Engineer: The target is a TrkA C-terminal domain-containing protein from Actinomycetes.

Target sequence: MGERVAHRVTGRMLDFIEFEDDYAMVKTRAPAEAVGMPLDQSRLRSKYGVTVVGVKRPGEGFSYATADTVINRGDVVILAGRTSEVERVADLT

Starting nanobody: DVQLVESGGGLVQPGGSLRLSCAASESLFSIPVMAWYRQGPGEQRELVAVIWFEGFAVYADSVKGRFTISRDNAKNMVYLLMSNLRPEDTAVYYCNRSRRAPWGQGTQVTVSS

This is the structural model for those sequences.
């Protein structure tokens, strides 16, 4: 409860849903450290245990992400992973 | 707080179809993500499908290709179209915007020969 209020107070917009077993998906801006490279070359999964499941370019709809997907600055992504790691990655954006 | 009412469950034969409905008391334009969950007899509640405001959907592996989640933001409705139903799909189905929000009564789906 408090963490969600803190995120809203800082101006970061987090659209997310939590599941059982401490798992969540969040819609957020593309993490800077994954921009400009194929997702399988980003270290989101190895470093944070976080997977990009969807990508939305400005002015377009969402599409499912693949290992070859390259995300750009300004894209919106849907991240999946353990709640604390998803929140941590979303905060880095 | 949003009130959610599930409906559309029933008794159906294997291979059959059902469409579940979730009516929201507030505008879905203000609710960026909705999900369907289910709880079978003696089981823990599990995620079935998630849908974002933009229509992007994610499914549990057990229902991929058989279930379709959708939302009609103008009508404040979320749907779950279930096809090719199997006995293991027997459960109480719930919609919710967060597992921390209050759960409704759900709607019972029973798949039996």
């Amino acid at each position: 409860m408090g963490e969600r209020v803190a995120h809203r107070v800082t101006g970061r917009m987090l659209d997310f849903i939590e599941f059982e077993d401490d798992y969540a998906m969040v819609k957020t801006r593309a993490p800077a450290e994954a921009v400009g490279m194929p997702l399988d070359q980003s270290r989101l999964r190895s470093k944070y245990g976080v997977t990009v499941v969807g990508v939305k370019r400005p002015g377009e709809g969402f599409s499912y992400a693949t290992a070859d997907t390259v995300i750009n600055r300004g894209d919106v992504v849907i991240l999946a992973g353990r709640t604390s790691e998803v929140e941590r990655v979303a905060d880095l954006t | 707080d949003v009130q959610l009412v599930e409906s559309g469950g029933g008794l159906v034969q294997p291979g059959g179809s059902l469409r579940l409905s979730c009516a929201a008391s507030e505008s879905l334009f203000s609710i960026p993500v909705m999900a369907w969950y289910r709880q079978g007899p003696g089981e823990q509640r599990e995620l079935v499908a998630v849908i974002w405001f933009e229509g992007f959907a994610v499914y549990a592996d057990s229902v991929k290709g058989r279930f379709t989640i959708s939302r009609d933001n103008a009508k404040n409705m979320v749907y779950l179209l279930m096809s090719n139903l199997r006995p293991e799909d027997t459960a109480v189905y719930y919609c919710n915007r967060s597992r921390r929000a209050p759960w409704g009564q759900g709607t019972q789906v029973t798949v039996s020969s």

Analyst: All structures and binding effects here come from computational prediction, not laboratory measurement.

Engineer: What does S98→T in the binder's CDR3 do?

Analyst: It is predicted to impair binding severely. S98 has no consistent contact with the target, yet with threonine the nanobody cannot be placed reliably. The contacts don't explain this. The starting design remains our reference, the best design so far.

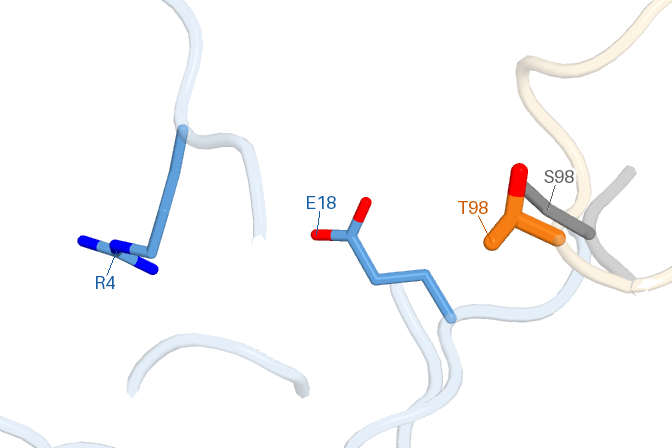
S98→T near target R4 and E18, with the old side chain gray, the new one orange and target residues blue. Only one of the repeated predictions is pictured each time, with dashes for its possible hydrogen bonds; the text follows the consensus of the predictions, so the two can differ.

Engineer: And E54→D, in CDR2?

Analyst: Predicted binding is much weaker, so E54 stays. The glutamate forms a salt bridge with target K27 and rests against target F62, while aspartate gives no dependable binding arrangement. It has the same charge but is one carbon shorter, which suggests that reach matters.

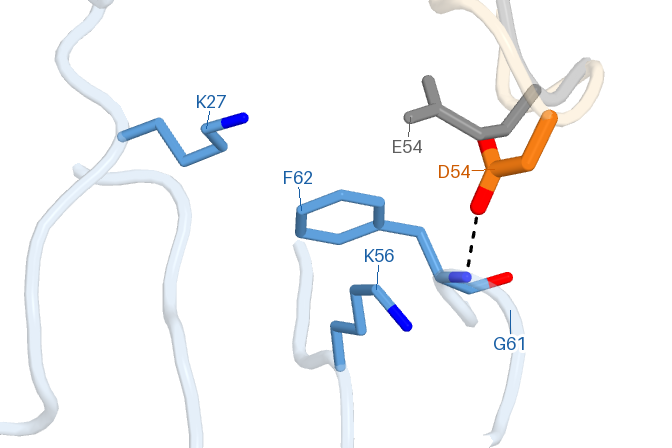
E54→D beside target K27, K56, G61 and F62.

Engineer: How does R97→V in CDR3 fare?

Analyst: Predicted binding is essentially unchanged. Arginine and valine both only graze target I17, so there is probably little to gain or lose by the swap. The reference keeps R97.

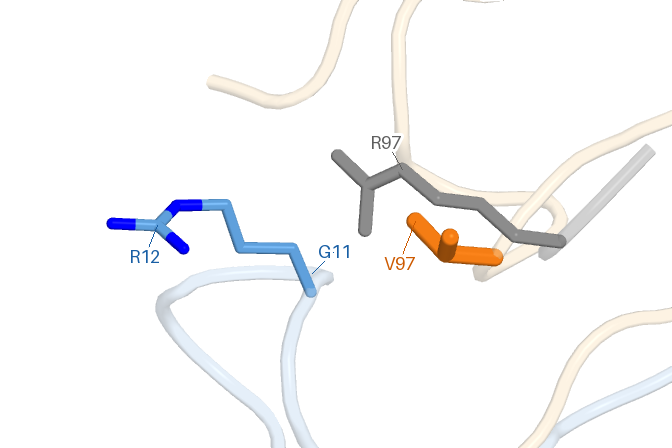
R97→V with target G11 and R12.

Engineer: What about adding a hydroxyl in CDR2, with F56→Y?

Analyst: The modelled interface deteriorates sharply, and the change is dropped. F56 nestles among target V53, G54, F62, S63, Y64 and I78, whereas the tyrosine variant has no trustworthy placement. This largely hydrophobic patch may lack room or a hydrogen-bond partner for the hydroxyl.

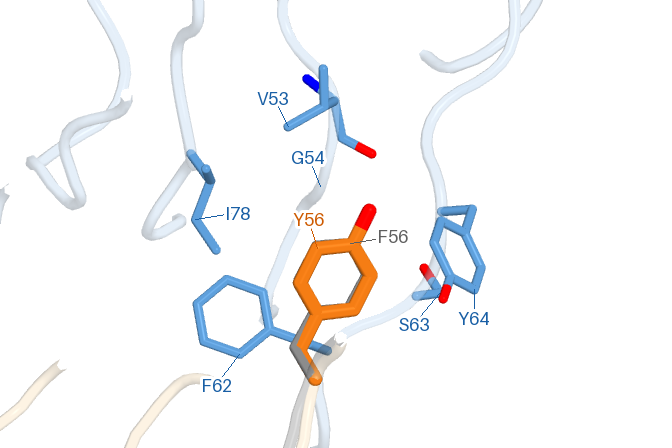
F56→Y overlaid on the reference pose, among target V53, G54, F62, S63, Y64 and I78.

Engineer: What happens with P32→R in CDR1?

Analyst: This variant is predicted to bind more tightly and becomes the reference. Proline touches target D15, and arginine extends that to L14, though it also approaches the like-charged target K27. Elsewhere, binder R99 gains a backbone-to-backbone hydrogen bond with target E18. Removing the rigid proline may let the binder settle more comfortably.

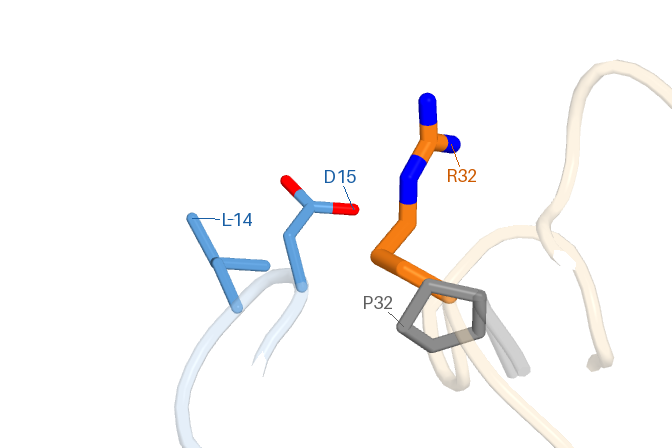
P32→R next to target L14 and D15.

Engineer: And R32→G in CDR1 together with R99→I in CDR3?

Analyst: Predicted binding is improved, and both changes enter the reference. G32 makes no lasting contact, giving up arginine's packing but also its possible repulsion from target K27. I99 keeps the backbone bond to target E18 and still lies along E18, F19 and E20, while binder V50 picks up target I17. Charge relief or a more hydrophobic residue beside target F19 could help, but neither change can be credited alone.

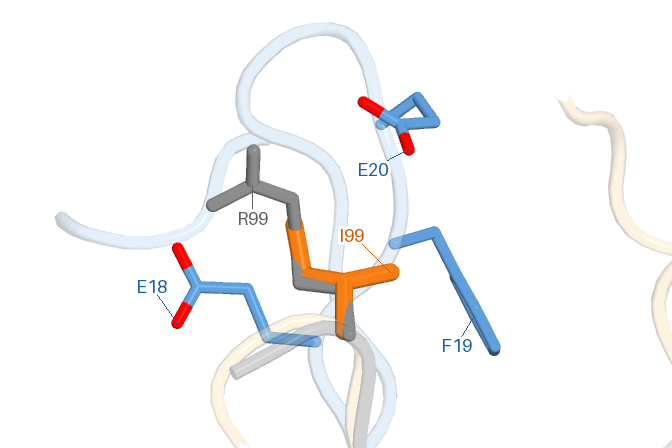
R99→I alongside target E18, F19 and E20.

Engineer: What comes of V33→N in CDR1?

Analyst: Predicted binding is reduced, so V33 is retained. Both residues touch target I17, and binder W52 even adds contacts with target I17 and V26. A polar amide is probably a poorer partner than valine for that hydrophobic isoleucine, and more contacts need not mean a better interface.

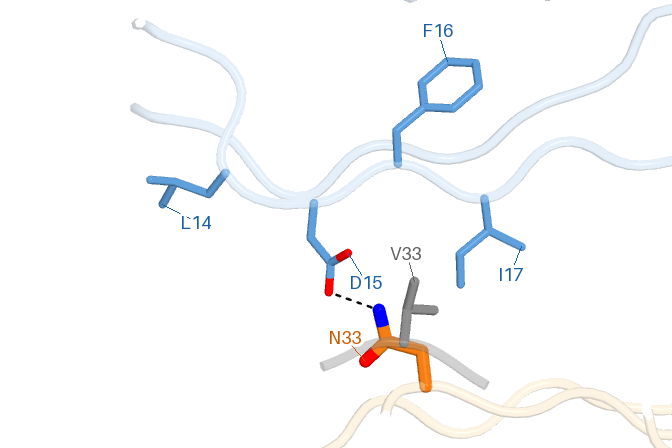
V33→N with target L14, D15, F16 and I17.

Engineer: How about F56→L in CDR2?

Analyst: It is predicted to bind more weakly, and F56 stays. Leucine keeps target F62 and I78 and reaches target K56, but loses G54, S63 and Y64. Binder A57 also loses its backbone hydrogen bond to target Y64. New bonds from binder V33 and W52 to the target backbone at L14 and D15 don't compensate. The flat ring seems to cover this patch better than a branched chain.

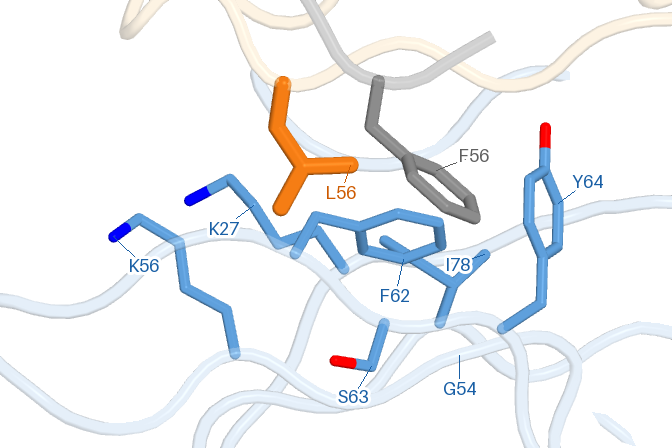
F56→L among target K27, G54, K56, F62, S63, Y64 and I78.

Engineer: What is the effect of W52→I, also in CDR2?

Analyst: Predicted binding is greatly reduced, leaving the reference as it is. Tryptophan spans target M25, K27 and I78, and with isoleucine the binding arrangement becomes uncertain. The smaller side chain presumably cannot bridge that surface.

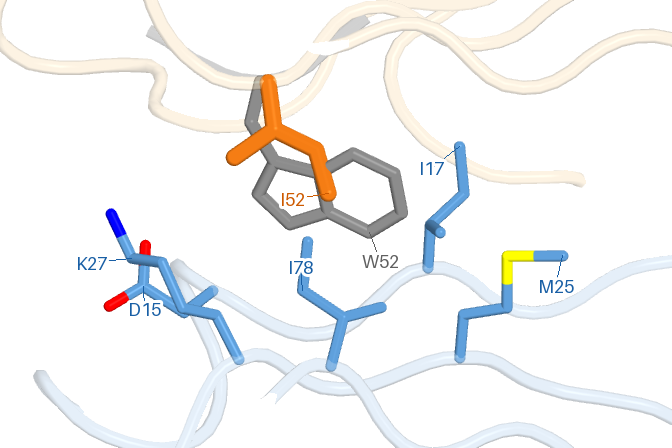
W52→I overlaid on the reference pose, with target D15, I17, M25, K27 and I78.

Engineer: And the CDR2 pair E54→Y and A57→M?

Analyst: The modelled interface deteriorates badly, so neither is kept. In the reference, binder E54 pairs with target K27, and the backbone of binder A57 bonds to target Y64. The variant yields no reliable complex. Losing the salt bridge is a plausible cause, but methionine's bulk could also contribute.

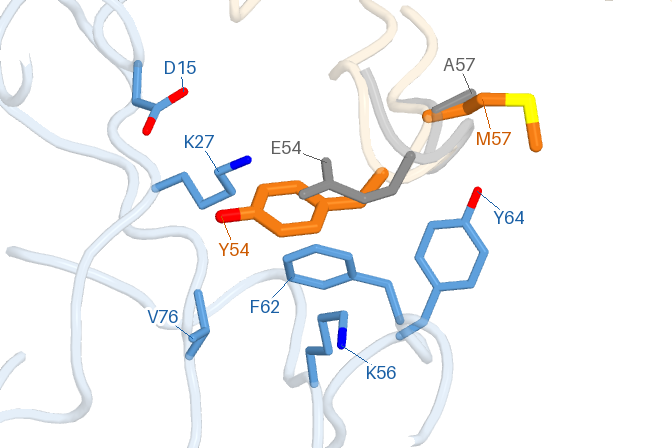
E54→Y and A57→M overlaid on the reference pose, near target K27, K56, F62 and Y64.

Engineer: What does W52→M in CDR2 give?

Analyst: Far weaker predicted binding, so tryptophan remains. Methionine holds on to target I78 but loses M25 and K27, and binder framework residue Y37 comes away from target F19. A flexible hydrophobic chain apparently cannot stand in for the broad, rigid ring.

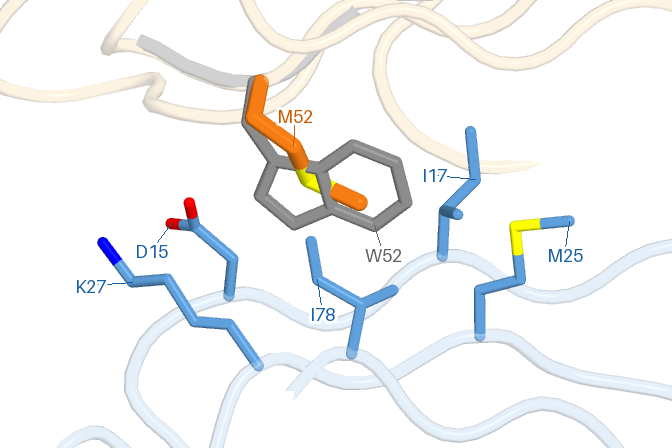
W52→M with target D15, I17, M25, K27 and I78.

Engineer: How does V58→I in CDR2 turn out?

Analyst: It is predicted to improve binding and is carried into the reference. Isoleucine keeps valine's contact with target M25 and also reaches V53, so the extra carbon probably fills hydrophobic space. Binder V33 and R97 gain hydrogen bonds to the target backbone at L14 and G11, respectively. Binder W52 adds target V26, while binder V50 loses target I17.

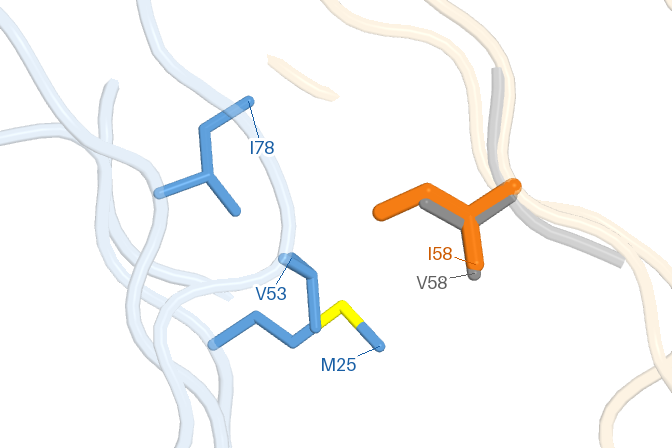
V58→I beside target M25, V53 and I78.

Engineer: And W52→L in the same loop?

Analyst: The variant is predicted to bind much more weakly and is set aside. W52 now covers target D15, M25, V26, K27 and I78, while leucine leaves the nanobody's position unresolved. Together with isoleucine and methionine, this suggests that hydrophobicity without tryptophan's size and shape is insufficient.

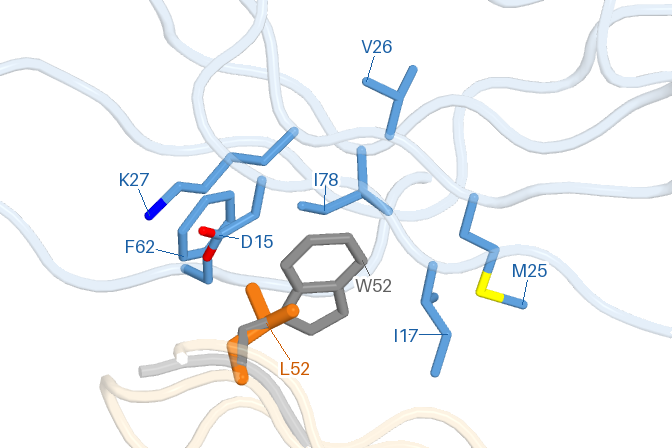
W52→L among target D15, M25, V26, K27 and I78.

Engineer: What about V33→L in CDR1?

Analyst: Predicted binding is sharply reduced, and valine stays. Leucine still touches target I17 and adds D15, but the backbone bond to target L14 disappears. Binder Y37, W52 and E54 also lose packing against target F19, V26 and K27, respectively. The longer side chain may nudge the binder out of place.

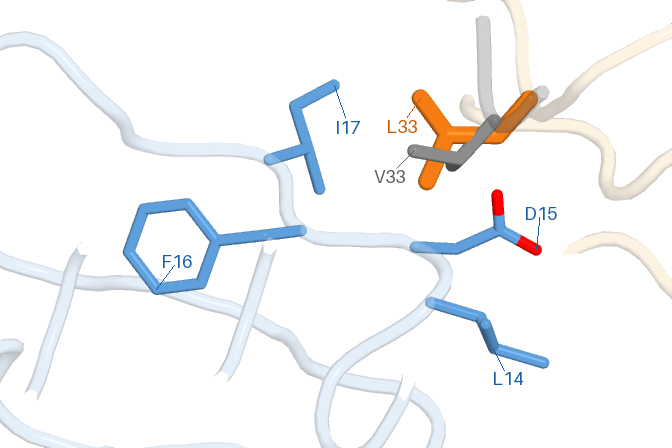
V33→L near target L14, D15, F16 and I17.

Engineer: What follows from E54→V in CDR2?

Analyst: It is predicted to impair binding greatly, so the reference stands. Valine preserves the contact with target F62 but loses both the packing and the salt bridge with K27. Hydrogen bonds from binder V33 and R100 to the target backbone go too. Given the aspartate result, this position appears to need both negative charge and length.

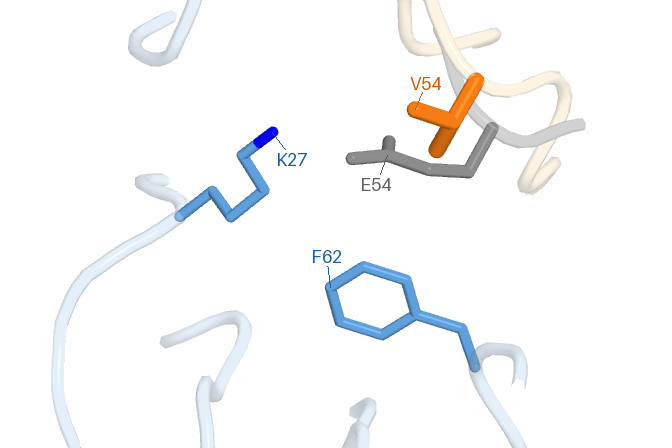
E54→V with target K27 and F62.

Engineer: And F56→L combined with I58→T, both in CDR2?

Analyst: Predicted binding is far weaker, and neither is adopted. In the reference, F56 covers the patch around target F62 and Y64, and I58 meets target M25 and V53. The variant has no credible placement. Leucine alone was less damaging in an earlier reference, so the smaller, polar threonine may add to the harm, though its effect is not isolated.

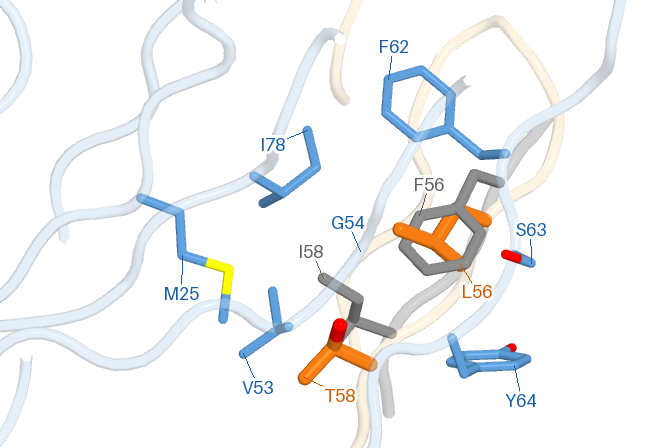
F56→L and I58→T among target M25, V53, F62, Y64 and I78.

Engineer: Which design is best overall?

Analyst: The one carrying P32→G, V58→I and R99→I relative to the start. Its predicted binding is much stronger than the starting nanobody's, and its interface is modelled with confidence.

Final sequence: DVQLVESGGGLVQPGGSLRLSCAASESLFSIGVMAWYRQGPGEQRELVAVIWFEGFAIYADSVKGRFTISRDNAKNMVYLLMSNLRPEDTAVYYCNRSIRAPWGQGTQVTVSS

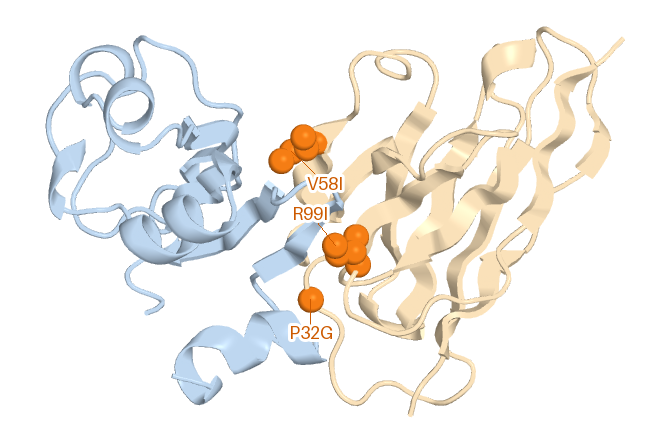
The whole final complex, with the target pale blue, the binder pale orange and side chains that differ from the start as orange spheres.

Engineer: What does this target want from a binder?

Analyst: The predictions favor a closely fitted CDR2. That means tryptophan at 52 across target M25, K27 and I78, glutamate at 54 reaching target K27, phenylalanine at 56 against target F62 and Y64, and isoleucine at 58 meeting target M25 and V53.

Elsewhere they favor a compact valine at binder 33 against target I17, and serine over threonine at 98. Glycine at 32 and isoleucine at 99 are supported only as a pair. In the best model, binder I99 bonds to the target strand at E18, binder R100 forms a salt bridge with that glutamate, and binder Y37, L47 and V50 surround target F19, although no variant probes those last four binder positions.

The predictions argue against replacing the rings at 52 and 56 with aliphatic chains, adding a hydroxyl at 56, shortening or neutralizing 54, and making 33 polar or larger. Even conservative swaps at these positions can carry a large predicted cost.